The target was a DUF411 domain-containing protein from Hyphomicrobiales, possibly a single domain of it, with this sequence: MSVYKTPWCGCCEAWVEAMKDAGYAVTVQDLEDLTQIKKQAEVSPDLEGCHTAVLDGERQYVLEGHVPLDAIDKLLREEPDMRGIAAPGMPAGSLGMGDDSDAEYNVYAFTGSSADTPQLFYQAGRD

The starting binder was an antibody Fv: VH: EVKLEESGGGLVQPGGSMKLSCVASGFDLKYAEVNWVRQSPEKGLEWVAEISFGSKKPVTYYAESVKGRFTISSDKSKRSVYLQMNNLRAEDTGIYFCSLNKDGEDYWGQGTLVTVSS VL: QAVVTQESALTTSPGETVTLTCRSSTGAVTHGHYANWVQEKPDHLFTGLIGGTSNRTPGVPARFSGSLIGDKAALTITGAQTDDEAIYFCALRYKGSWVFGGGTKLTVL

Folding the sequences together gives this model.
């Protein structure tokens, strides 16, 4: 997993450490401007979080922002025909933002095409 | 409960030095960002310096107006952040606040007054 | 150097909804600007309200909310109270620095 973040993002570092604790091999690149990485990852402005990760496997997926481990597990299990998943912004209590299992926020799947509406993929704090 | 307490302000002559302290209670500094912000009648709120904590060595940032004169530092065992201010000028006069950002939460102390005057 | 611009003054009434805005001279405000909102009351009493665009600090009343509206950060007070009369500052994060706005004086009549 490759993670792109700004040097000053503490919540991004917390998310990275959670990925390492979950067993992912993580490479971090600090960039002062993430615009080009988010453009290459095909993340629309409406879906942007504070960091961008690329998960390598049989299929390559983009993980945008504070996506929870259960959403990543679902992504890897289902292997949808999507570019990636995003938790827009910095949702309160999300992974790396206090990590409250009761925090409610949405994770969306996206194709990378601006013509396609992002699809609700996972609802944190439900079930 | 998160509580921030600043101390160390007072009267100092131009060219002098002063060290401010900010003690954070009820809070772990890991992954936090601590900032010094000053208020003056002339400039309103002005950001001064930041120390950003991660899993590694803290990273520091400074406003251009204080770079080379001010040093932000920390003692994690005391949950304390410091601002060493050297070669003070009249325009450094103001109320100095520490603020703490973590998990999207923003906490402020009560401030400490710094007066740089002959 | 980036400039952060806020309304200088706004007037509202108890029970009304009021929205304060925070504009960046560099373009649209995004989540990467980490918009923060802080309230100042007499005498120099600062209370952090919102961090990271929309995250309410514990103990802050639920009537305060933060968001992005169009190209600006926004602080919305839903059901303003007389005790909300204060100066409200926003701050935006840029490369290696923070920049504060000039503050909005909110009057509740």
């Amino acid at each position: 997993m490759s993670v792109y973040k700004t040097p000053w993002c503490g919540c991004c570092e917390a998310w990275v450490e959670a990925m390492k604790d979950a067993g992912y091999a993580v490479t971090v690149q600090d960039l002062e401007d993430l615009t080009q990485i988010k453009k290459q990852a095909e993340v629309s402005p409406d879906l942007e979080g504070c960091h961008t990760a690329v998960l390598d496997g049989e299929r390559q997926y983009v993980l945008e922002g504070h996506v929870p481990l259960d959403a990543i597990d679902k992504l890897l299990r289902e292997e949808p025909d999507m570019r990636g998943i995003a938790a827009p912004g910095m949702p309160a209590g999300s992974l790396g933002m206090g990590d409250d299992s009761d925090a409610e926020y949405n994770v969306y799947a996206f194709t990378g095409s601006s013509a396609d509406t992002p699809q609700l993929f996972y609802q944190a704090g439900r079930d | 409960e998160v509580k921030l307490e600043e101390s160390g302000g007072g009267l100092v002559q131009p060219g002098g030095s002063m060290k401010l302290s900010c003690v954070a209670s009820g809070f772990d500094l890991k992954y936090a960002e601590v900032n010094w912000v000053r208020q003056s009648p002339e400039k309103g709120l002005e950001w001064v310096a930041e120390i950003s904590f991660g899993s590694k060595k803290p990273v520091t940032y400074y406003a251009e107006s204080v770079k080379g004169r001010f040093t932000i530092s920390s003692d994690k065992s005391k949950r304390s952040v410091y601002l060493q201010m050297n070669n003070l000028r009249a325009e450094d006069t103001g109320i100095y606040f520490c603020s703490l950002n973590k998990d999207g939460e923003d906490y402020w102390g009560q401030g400490t007054l710094v007066t740089v005057s002959s | 150097q980036a400039v952060v611009t806020q309304e200088s003054a706004l007037t509202t009434s108890p029970g009304e909804t009021v929205t304060l805005t925070c504009r960046s001279s560099t373009g649209a405000v995004t989540h990467g600007h980490y918009a923060n909102w802080v309230q100042e009351k007499p005498d120099h009493l600062f209370t952090g309200l919102i961090g990271g665009t929309s995250n309410r600090t514990p103990g802050v009343p639920a009537r305060f909310s933060g968001s992005l509206i169009g190209d600006k950060a926004a602080l919305t007070i839903t059901g303003a109270q007389t005790d909300d009369e204060a100066i409200y500052f926003c701050a935006l994060r840029y490369k290696g620095s923070w920049v504060f706005g000039g503050g909005t004086k909110l009057t509740v009549l």

Residues are numbered sequentially along each chain, and binder positions are marked VH or VL. The site comprised the target's Trp8 loop, the helix carrying Glu13, Ala14 and Glu17, and loops around Glu32, Cys50 and Gly89 to Gly98. VH covered the helix, Met97 and Gly98, VL covered Glu32, Cys50 and Gly89 to Ala92, and both met Trp8.

All structures and effects on binding were computed, and should be read as plausible estimates rather than measurements. Each design was built on and compared with the best so far, called the template.

## Design 1: VH 31 and VL 34

The first mutations were VH Tyr31→Phe in CDR-H1 and VL Tyr34→Phe in CDR-L1. The VH tyrosine had rested on target Glu13 and Ala14, the VL tyrosine on Cys50 and Met90. The pair improved predicted binding and became the template.

Both rings kept their partners, while VH Phe31 added Glu17 and VL Phe34 added Cys9. Losing a hydroxyl may have let either ring settle more closely, but their contributions could not be separated.

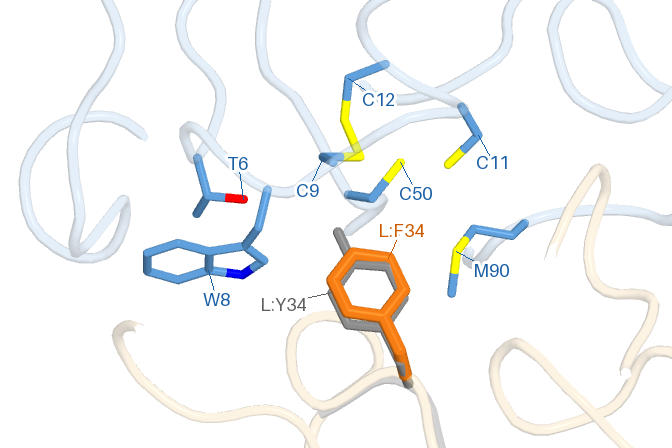
VL Tyr34→Phe near target Cys9, Cys50 and Met90, with the old side chain gray, the new one orange and target residues blue. The close-ups each come from a single predicted structure, whose polar contacts are dashed; the discussion ignores those that don't recur across predictions.

## Design 2: VL 34 and VL 96

VL Phe34→Tyr restored the hydroxyl to the ring lying against target Cys9, Cys50 and Met90. It came with VL Gly96→Leu in CDR-L3, where glycine had only grazed Trp8. Taken together, they appeared in the model to disfavor binding strongly, and neither was kept.

VL Tyr34 no longer reached Cys9. VL Leu96 packed against Trp8, but neighboring VL Lys95 lost its packing and salt bridge with target Glu32. A side chain in place of glycine may have distorted the loop, although the leucine was not tested alone.

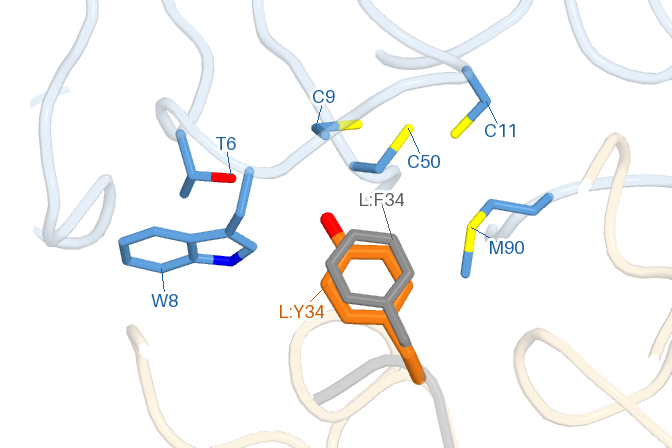
VL Phe34→Tyr beside target Cys9, Cys50 and Met90.

## Design 3: VH 103 and VL 96

VH Asp103→Glu lengthened a CDR-H3 residue that had lain against target Met97 and Gly98 and hydrogen-bonded to the Gly98 backbone. VL Gly96→Glu placed an acid at the edge of Trp8. With both in place, the binder was predicted to underperform the template, which was retained.

VH Glu103 touched Ala14, Gly96 and Met97 of the target but lost the hydrogen bond, perhaps because it was too long. VL Glu96 met Trp8 but lay near the like charge of target Glu32, from which VL Lys95 withdrew. Either defect could explain the result.

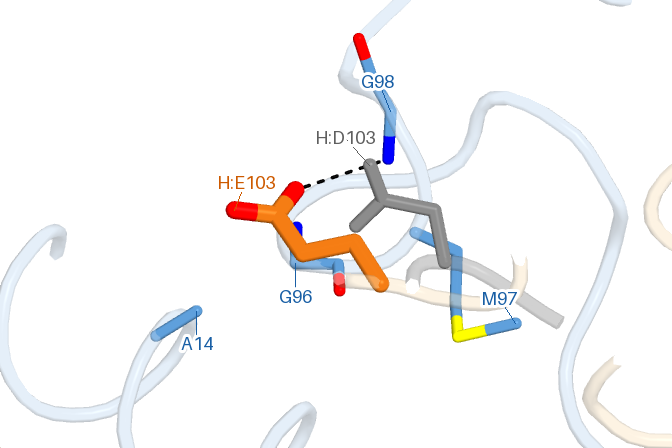
VH Asp103→Glu among target Ala14, Gly96, Met97 and Gly98.

## Design 4: VH 54 and VL 31

VH Gly54→Arg altered a CDR-H2 residue that had just brushed target Glu13, and VL His31→Gln replaced a CDR-L1 ring resting on Gly89. Introducing them sharply lowered the predicted affinity, and the template stood.

No reliable binding pose emerged, so new contacts could not be assigned. Arginine might have complemented Glu13, but the space occupied by glycine may have been too tight for it, or the histidine ring may have been missed.

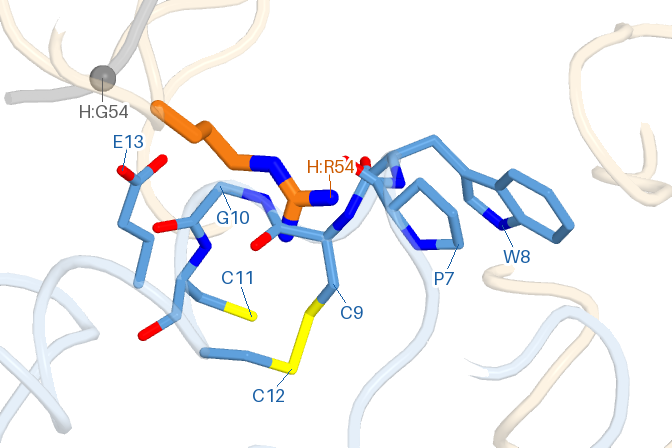
VH Gly54→Arg, with the variant laid onto the earlier pose near target Trp8, Gly10 and Glu13.

## Design 5: VL 34 and VL 55

VL Phe34→Ile removed the ring against target Cys9, Cys50 and Met90. VL Asn55→Leu replaced a CDR-L2 amide that had hydrogen-bonded to the Met90 backbone and touched Ala92. In this variant, predicted recognition of the target was far poorer, and it was discarded.

The complex could not be modelled with confidence. Leucine cannot form a side-chain hydrogen bond and isoleucine lacks a flat face, so both supports around Met90 may have been weakened.

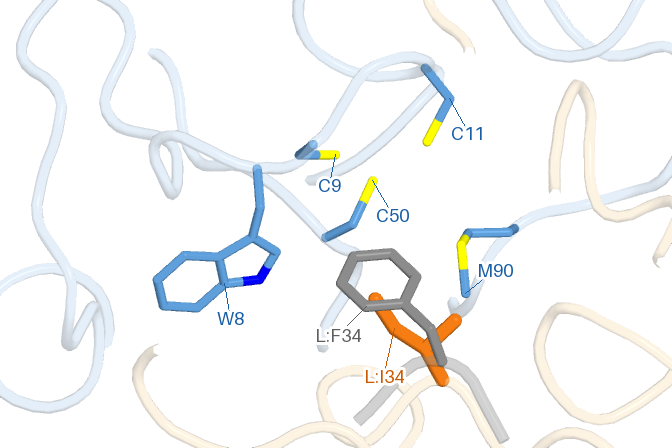
VL Phe34→Ile with target Cys9, Cys50 and Met90.

## Design 6: VH 31 and VL 96

VH Phe31→Ile changed the residue spanning target Glu13, Ala14 and Glu17, and was combined with VL Gly96→Glu beside Trp8. Carrying both, the binder was expected to bind worse than the template, and was set aside.

VH Ile31 kept the same helix partners, although VH Ser55 lost Glu17. VL Glu96 again approached target Glu32, and VL Lys95 again lost that contact. Charge repulsion was a plausible common cause here and in design 3, though isoleucine may also have fitted less well.

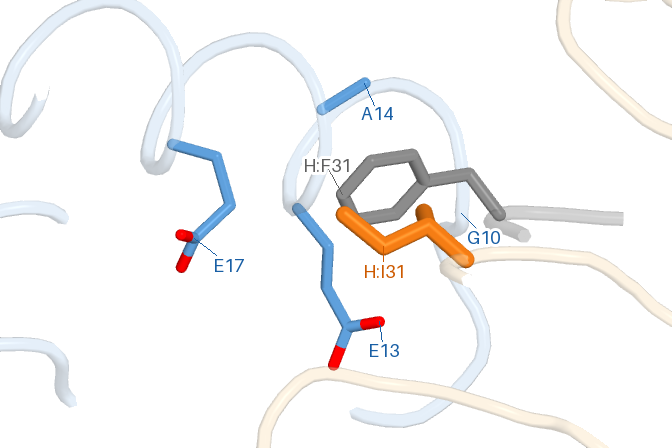
VH Phe31→Ile against target Glu13, Ala14 and Glu17.

## Design 7: VH 103 and VL 52

VH Asp103→Asn neutralized the residue that had touched target Met97 and hydrogen-bonded to Gly98. VL Gly52→Ser enlarged a CDR-L2 position in marginal contact with Met90. The mutations improved predicted binding, and both entered the template.

VH Asn103 preserved the packing and the hydrogen bond, while VL Ser52 now lay against Met90. Asparagine retains the reach of aspartate and should cost less to shield from water, and serine may have filled a small gap. Either could have supplied the gain.

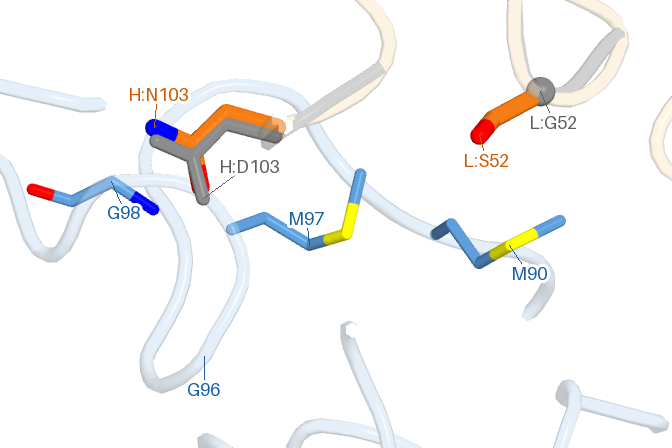
VH Asp103→Asn and VL Gly52→Ser with target Met90, Met97 and Gly98.

## Design 8: VH 31

VH Phe31→Val shortened the side chain covering target Glu13, Ala14 and Glu17. Taken on its own, it appeared to disfavor predicted binding strongly, so phenylalanine stayed.

Valine made only a glancing contact with Ala14. The small alanine leaves a shallow surface between the glutamates, which a broad ring could presumably cover and valine could not.

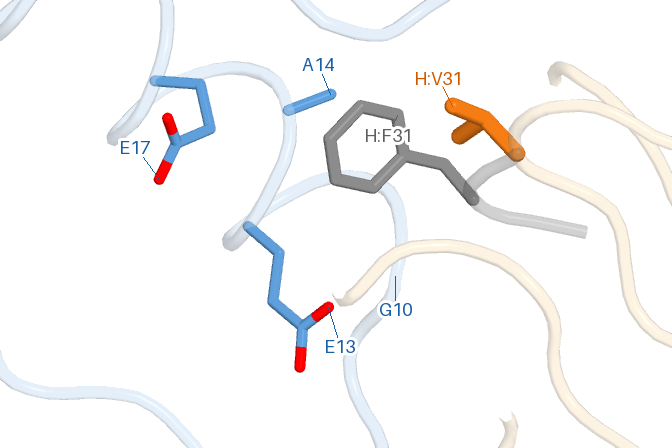
VH Phe31→Val facing target Glu13, Ala14 and Glu17.

## Design 9: VL 31 and VL 93

VL His31→Arg replaced the ring then touching target Gly89 and Met90, and VL Arg93→Leu replaced a CDR-L3 side chain lying against Trp8. With these in place, the binder was predicted to fall far short of the template, and neither was adopted.

The pose changed. VL Arg31 hydrogen-bonded to the backbone of target Gly57 and Glu58 and touched Arg59 and Gln60, while VL Leu93 met Gln36. Arginine can stack on tryptophan, so its removal from Trp8, the loss of the histidine, or both may have unsettled the original arrangement.

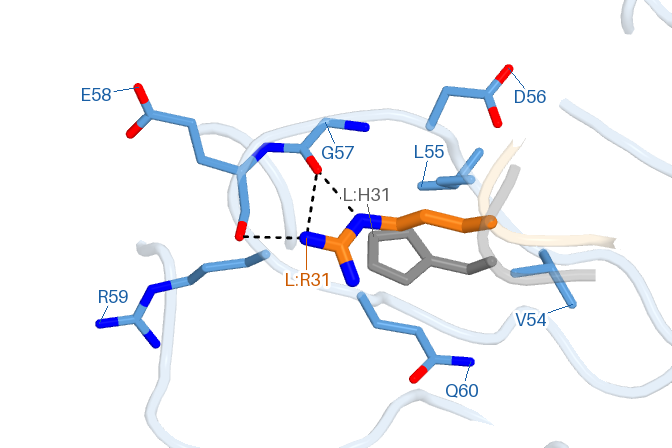
VL His31→Arg near target Gly57, Glu58, Arg59 and Gln60, with the old binder laid onto the new pose.

## Design 10: VH 31 and VL 31

VH Phe31→Leu changed the contact with target Glu13, Ala14 and Glu17, while VL His31→Trp enlarged the ring on Gly89 and Met90. Introducing the pair greatly lowered the computed affinity, leaving the template unchanged.

VH Leu31 reached only Ala14. VL Trp31 kept its predecessor's partners and added Glu48. Reduced coverage of the helix fitted the valine result, although the bulky tryptophan may have carried its own cost.

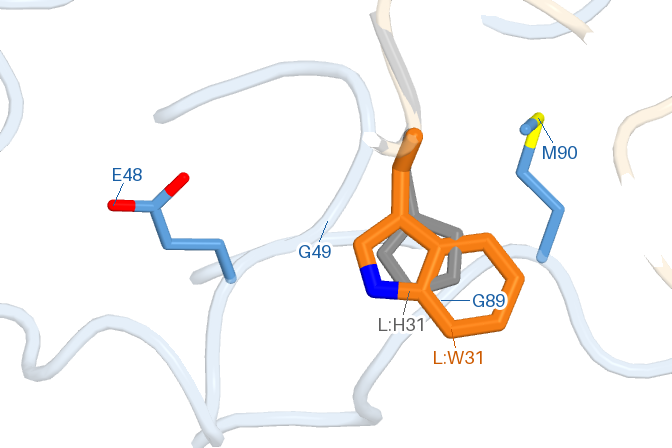
VL His31→Trp beside target Glu48, Gly89 and Met90.

## Design 11: VL 94

VL Tyr94→His altered a CDR-L3 residue that had scarcely touched target Trp8. In this variant, predicted recognition was better, and it became the template.

The histidine made no persistent target contact, and VL Lys95 lost its packing on Glu32, so the contacts did not explain the gain. The result did suggest that losing this lysine contact was not enough to explain designs 2, 3 and 6.

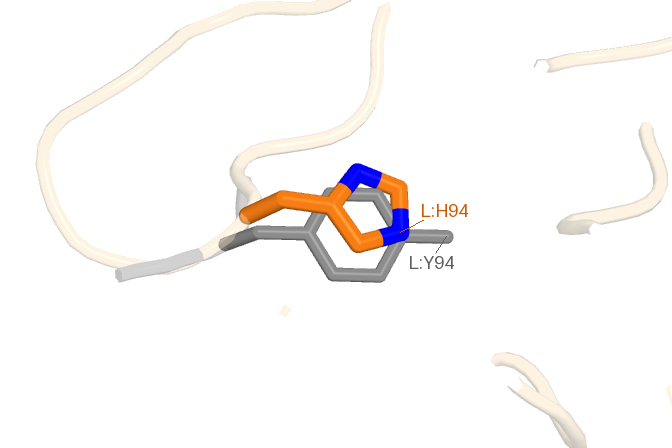
VL Tyr94→His, with no target residue close enough to be drawn.

## Design 12: VL 32 and VL 34

VL Gly32→Leu added a side chain at a CDR-L1 position that had skimmed target Trp8. VL Phe34→Tyr again changed the ring on Cys9, Cys50 and Met90. Carrying both, the binder was predicted to bind better than the template and replaced it.

VL Leu32 packed against Cys50, while VL Tyr34 held Cys50 and Met90 but not Cys9. Elsewhere, VH Lys30 formed a salt bridge with Glu17, VH Ser55 left that residue, and VL His31 left Met90. Leucine plausibly suited the nonpolar cysteine, though it was not tested alone. Tyrosine was evidently compatible with a gain, which cast further suspicion on VL Leu96 in design 2.

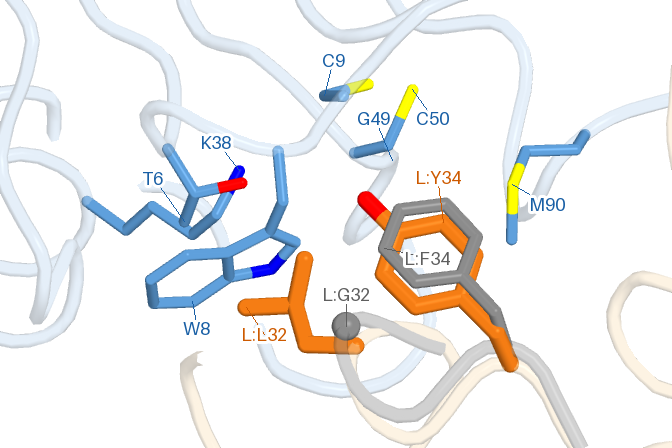
VL Gly32→Leu and VL Phe34→Tyr around target Trp8, Cys9, Cys50 and Met90.

## Design 13: VH 31

VH Phe31→Tyr returned the hydroxyl to the ring on target Glu13, Ala14 and Glu17. The mutation had essentially no effect on predicted binding, and the template kept phenylalanine.

Tyrosine retained those partners and added Gly10. VH Ser52 gained a hydrogen bond to the Trp8 backbone, while the salt bridge from VH Lys30 to Glu17 disappeared. These changes may have offset each other, and the ring seemed to matter more than its hydroxyl.

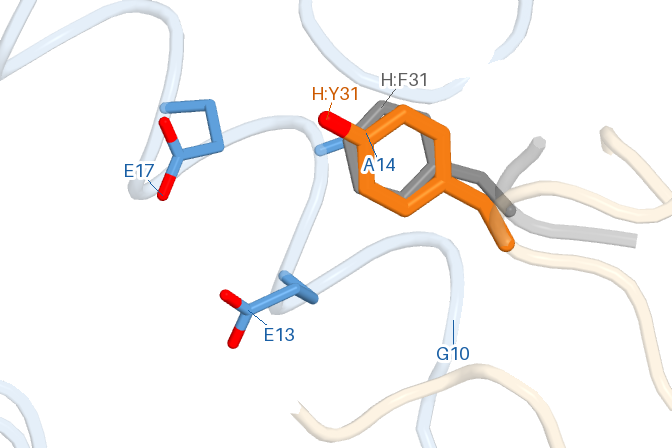
VH Phe31→Tyr over target Gly10, Glu13, Ala14 and Glu17.

## Design 14: VH 33 and VL 32

VH Glu33→Ala trimmed a CDR-H1 residue in light contact with target Trp8 and Gly10, and VL Leu32→Asp placed an acid against Cys50. Together they appeared in the model to disfavor binding severely, and both were rejected.

No dependable pose was obtained. Aspartate was probably a poor partner for the nonpolar surface, but VH Glu33 may also have mattered more than its slight contacts implied.

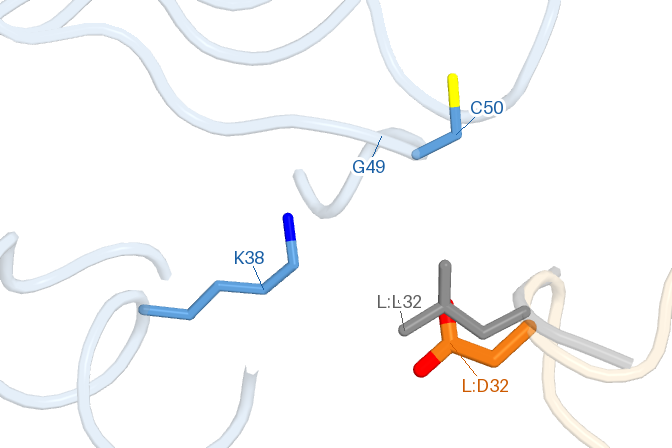
VL Leu32→Asp, with the variant laid onto the earlier pose near target Lys38, Gly49 and Cys50.

## What the predictions favored

Design 12 was the best overall, with a confidently modelled interface and predicted binding far better than that of the starting binder. It carried VH Tyr31→Phe, VH Asp103→Asn, VL Gly32→Leu, VL Gly52→Ser and VL Tyr94→His, with VL 34 back at tyrosine.

Its sequence was: VH: EVKLEESGGGLVQPGGSMKLSCVASGFDLKFAEVNWVRQSPEKGLEWVAEISFGSKKPVTYYAESVKGRFTISSDKSKRSVYLQMNNLRAEDTGIYFCSLNKNGEDYWGQGTLVTVSS VL: QAVVTQESALTTSPGETVTLTCRSSTGAVTHLHYANWVQEKPDHLFTGLIGSTSNRTPGVPARFSGSLIGDKAALTITGAQTDDEAIYFCALRHKGSWVFGGGTKLTVL

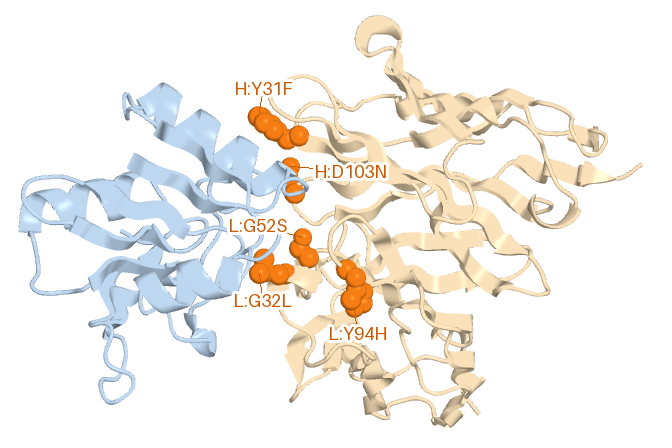
The final complex, with the target pale blue, the binder pale orange and side chains that differ from the start as orange spheres.

On the target helix, the predictions favored an aromatic ring at VH 31, either phenylalanine or tyrosine, with VH Lys30 beside Glu17. Around target Cys50 and Met90 they favored designs with leucine at VL 32, an aromatic ring at VL 34 and serine at VL 52. Short amides at VH 103 and VL 55 suited the exposed backbone of Gly98 and Met90. Target Trp8 was held by VH Tyr61, VL Arg93 and VL Lys95, and Gly89 by VL His31. Histidine was preferred at VL 94 for reasons that remained unclear.

The clearest change to avoid was a small aliphatic residue at VH 31. The other cautions came from paired mutations and were less certain. The predictions disfavored designs that replaced glycine at VH 54 or VL 96, lengthened VH 103, put an acid at VL 32, or gave up VH Glu33, VL His31, VL Asn55, VL Arg93 or the ring at VL 34.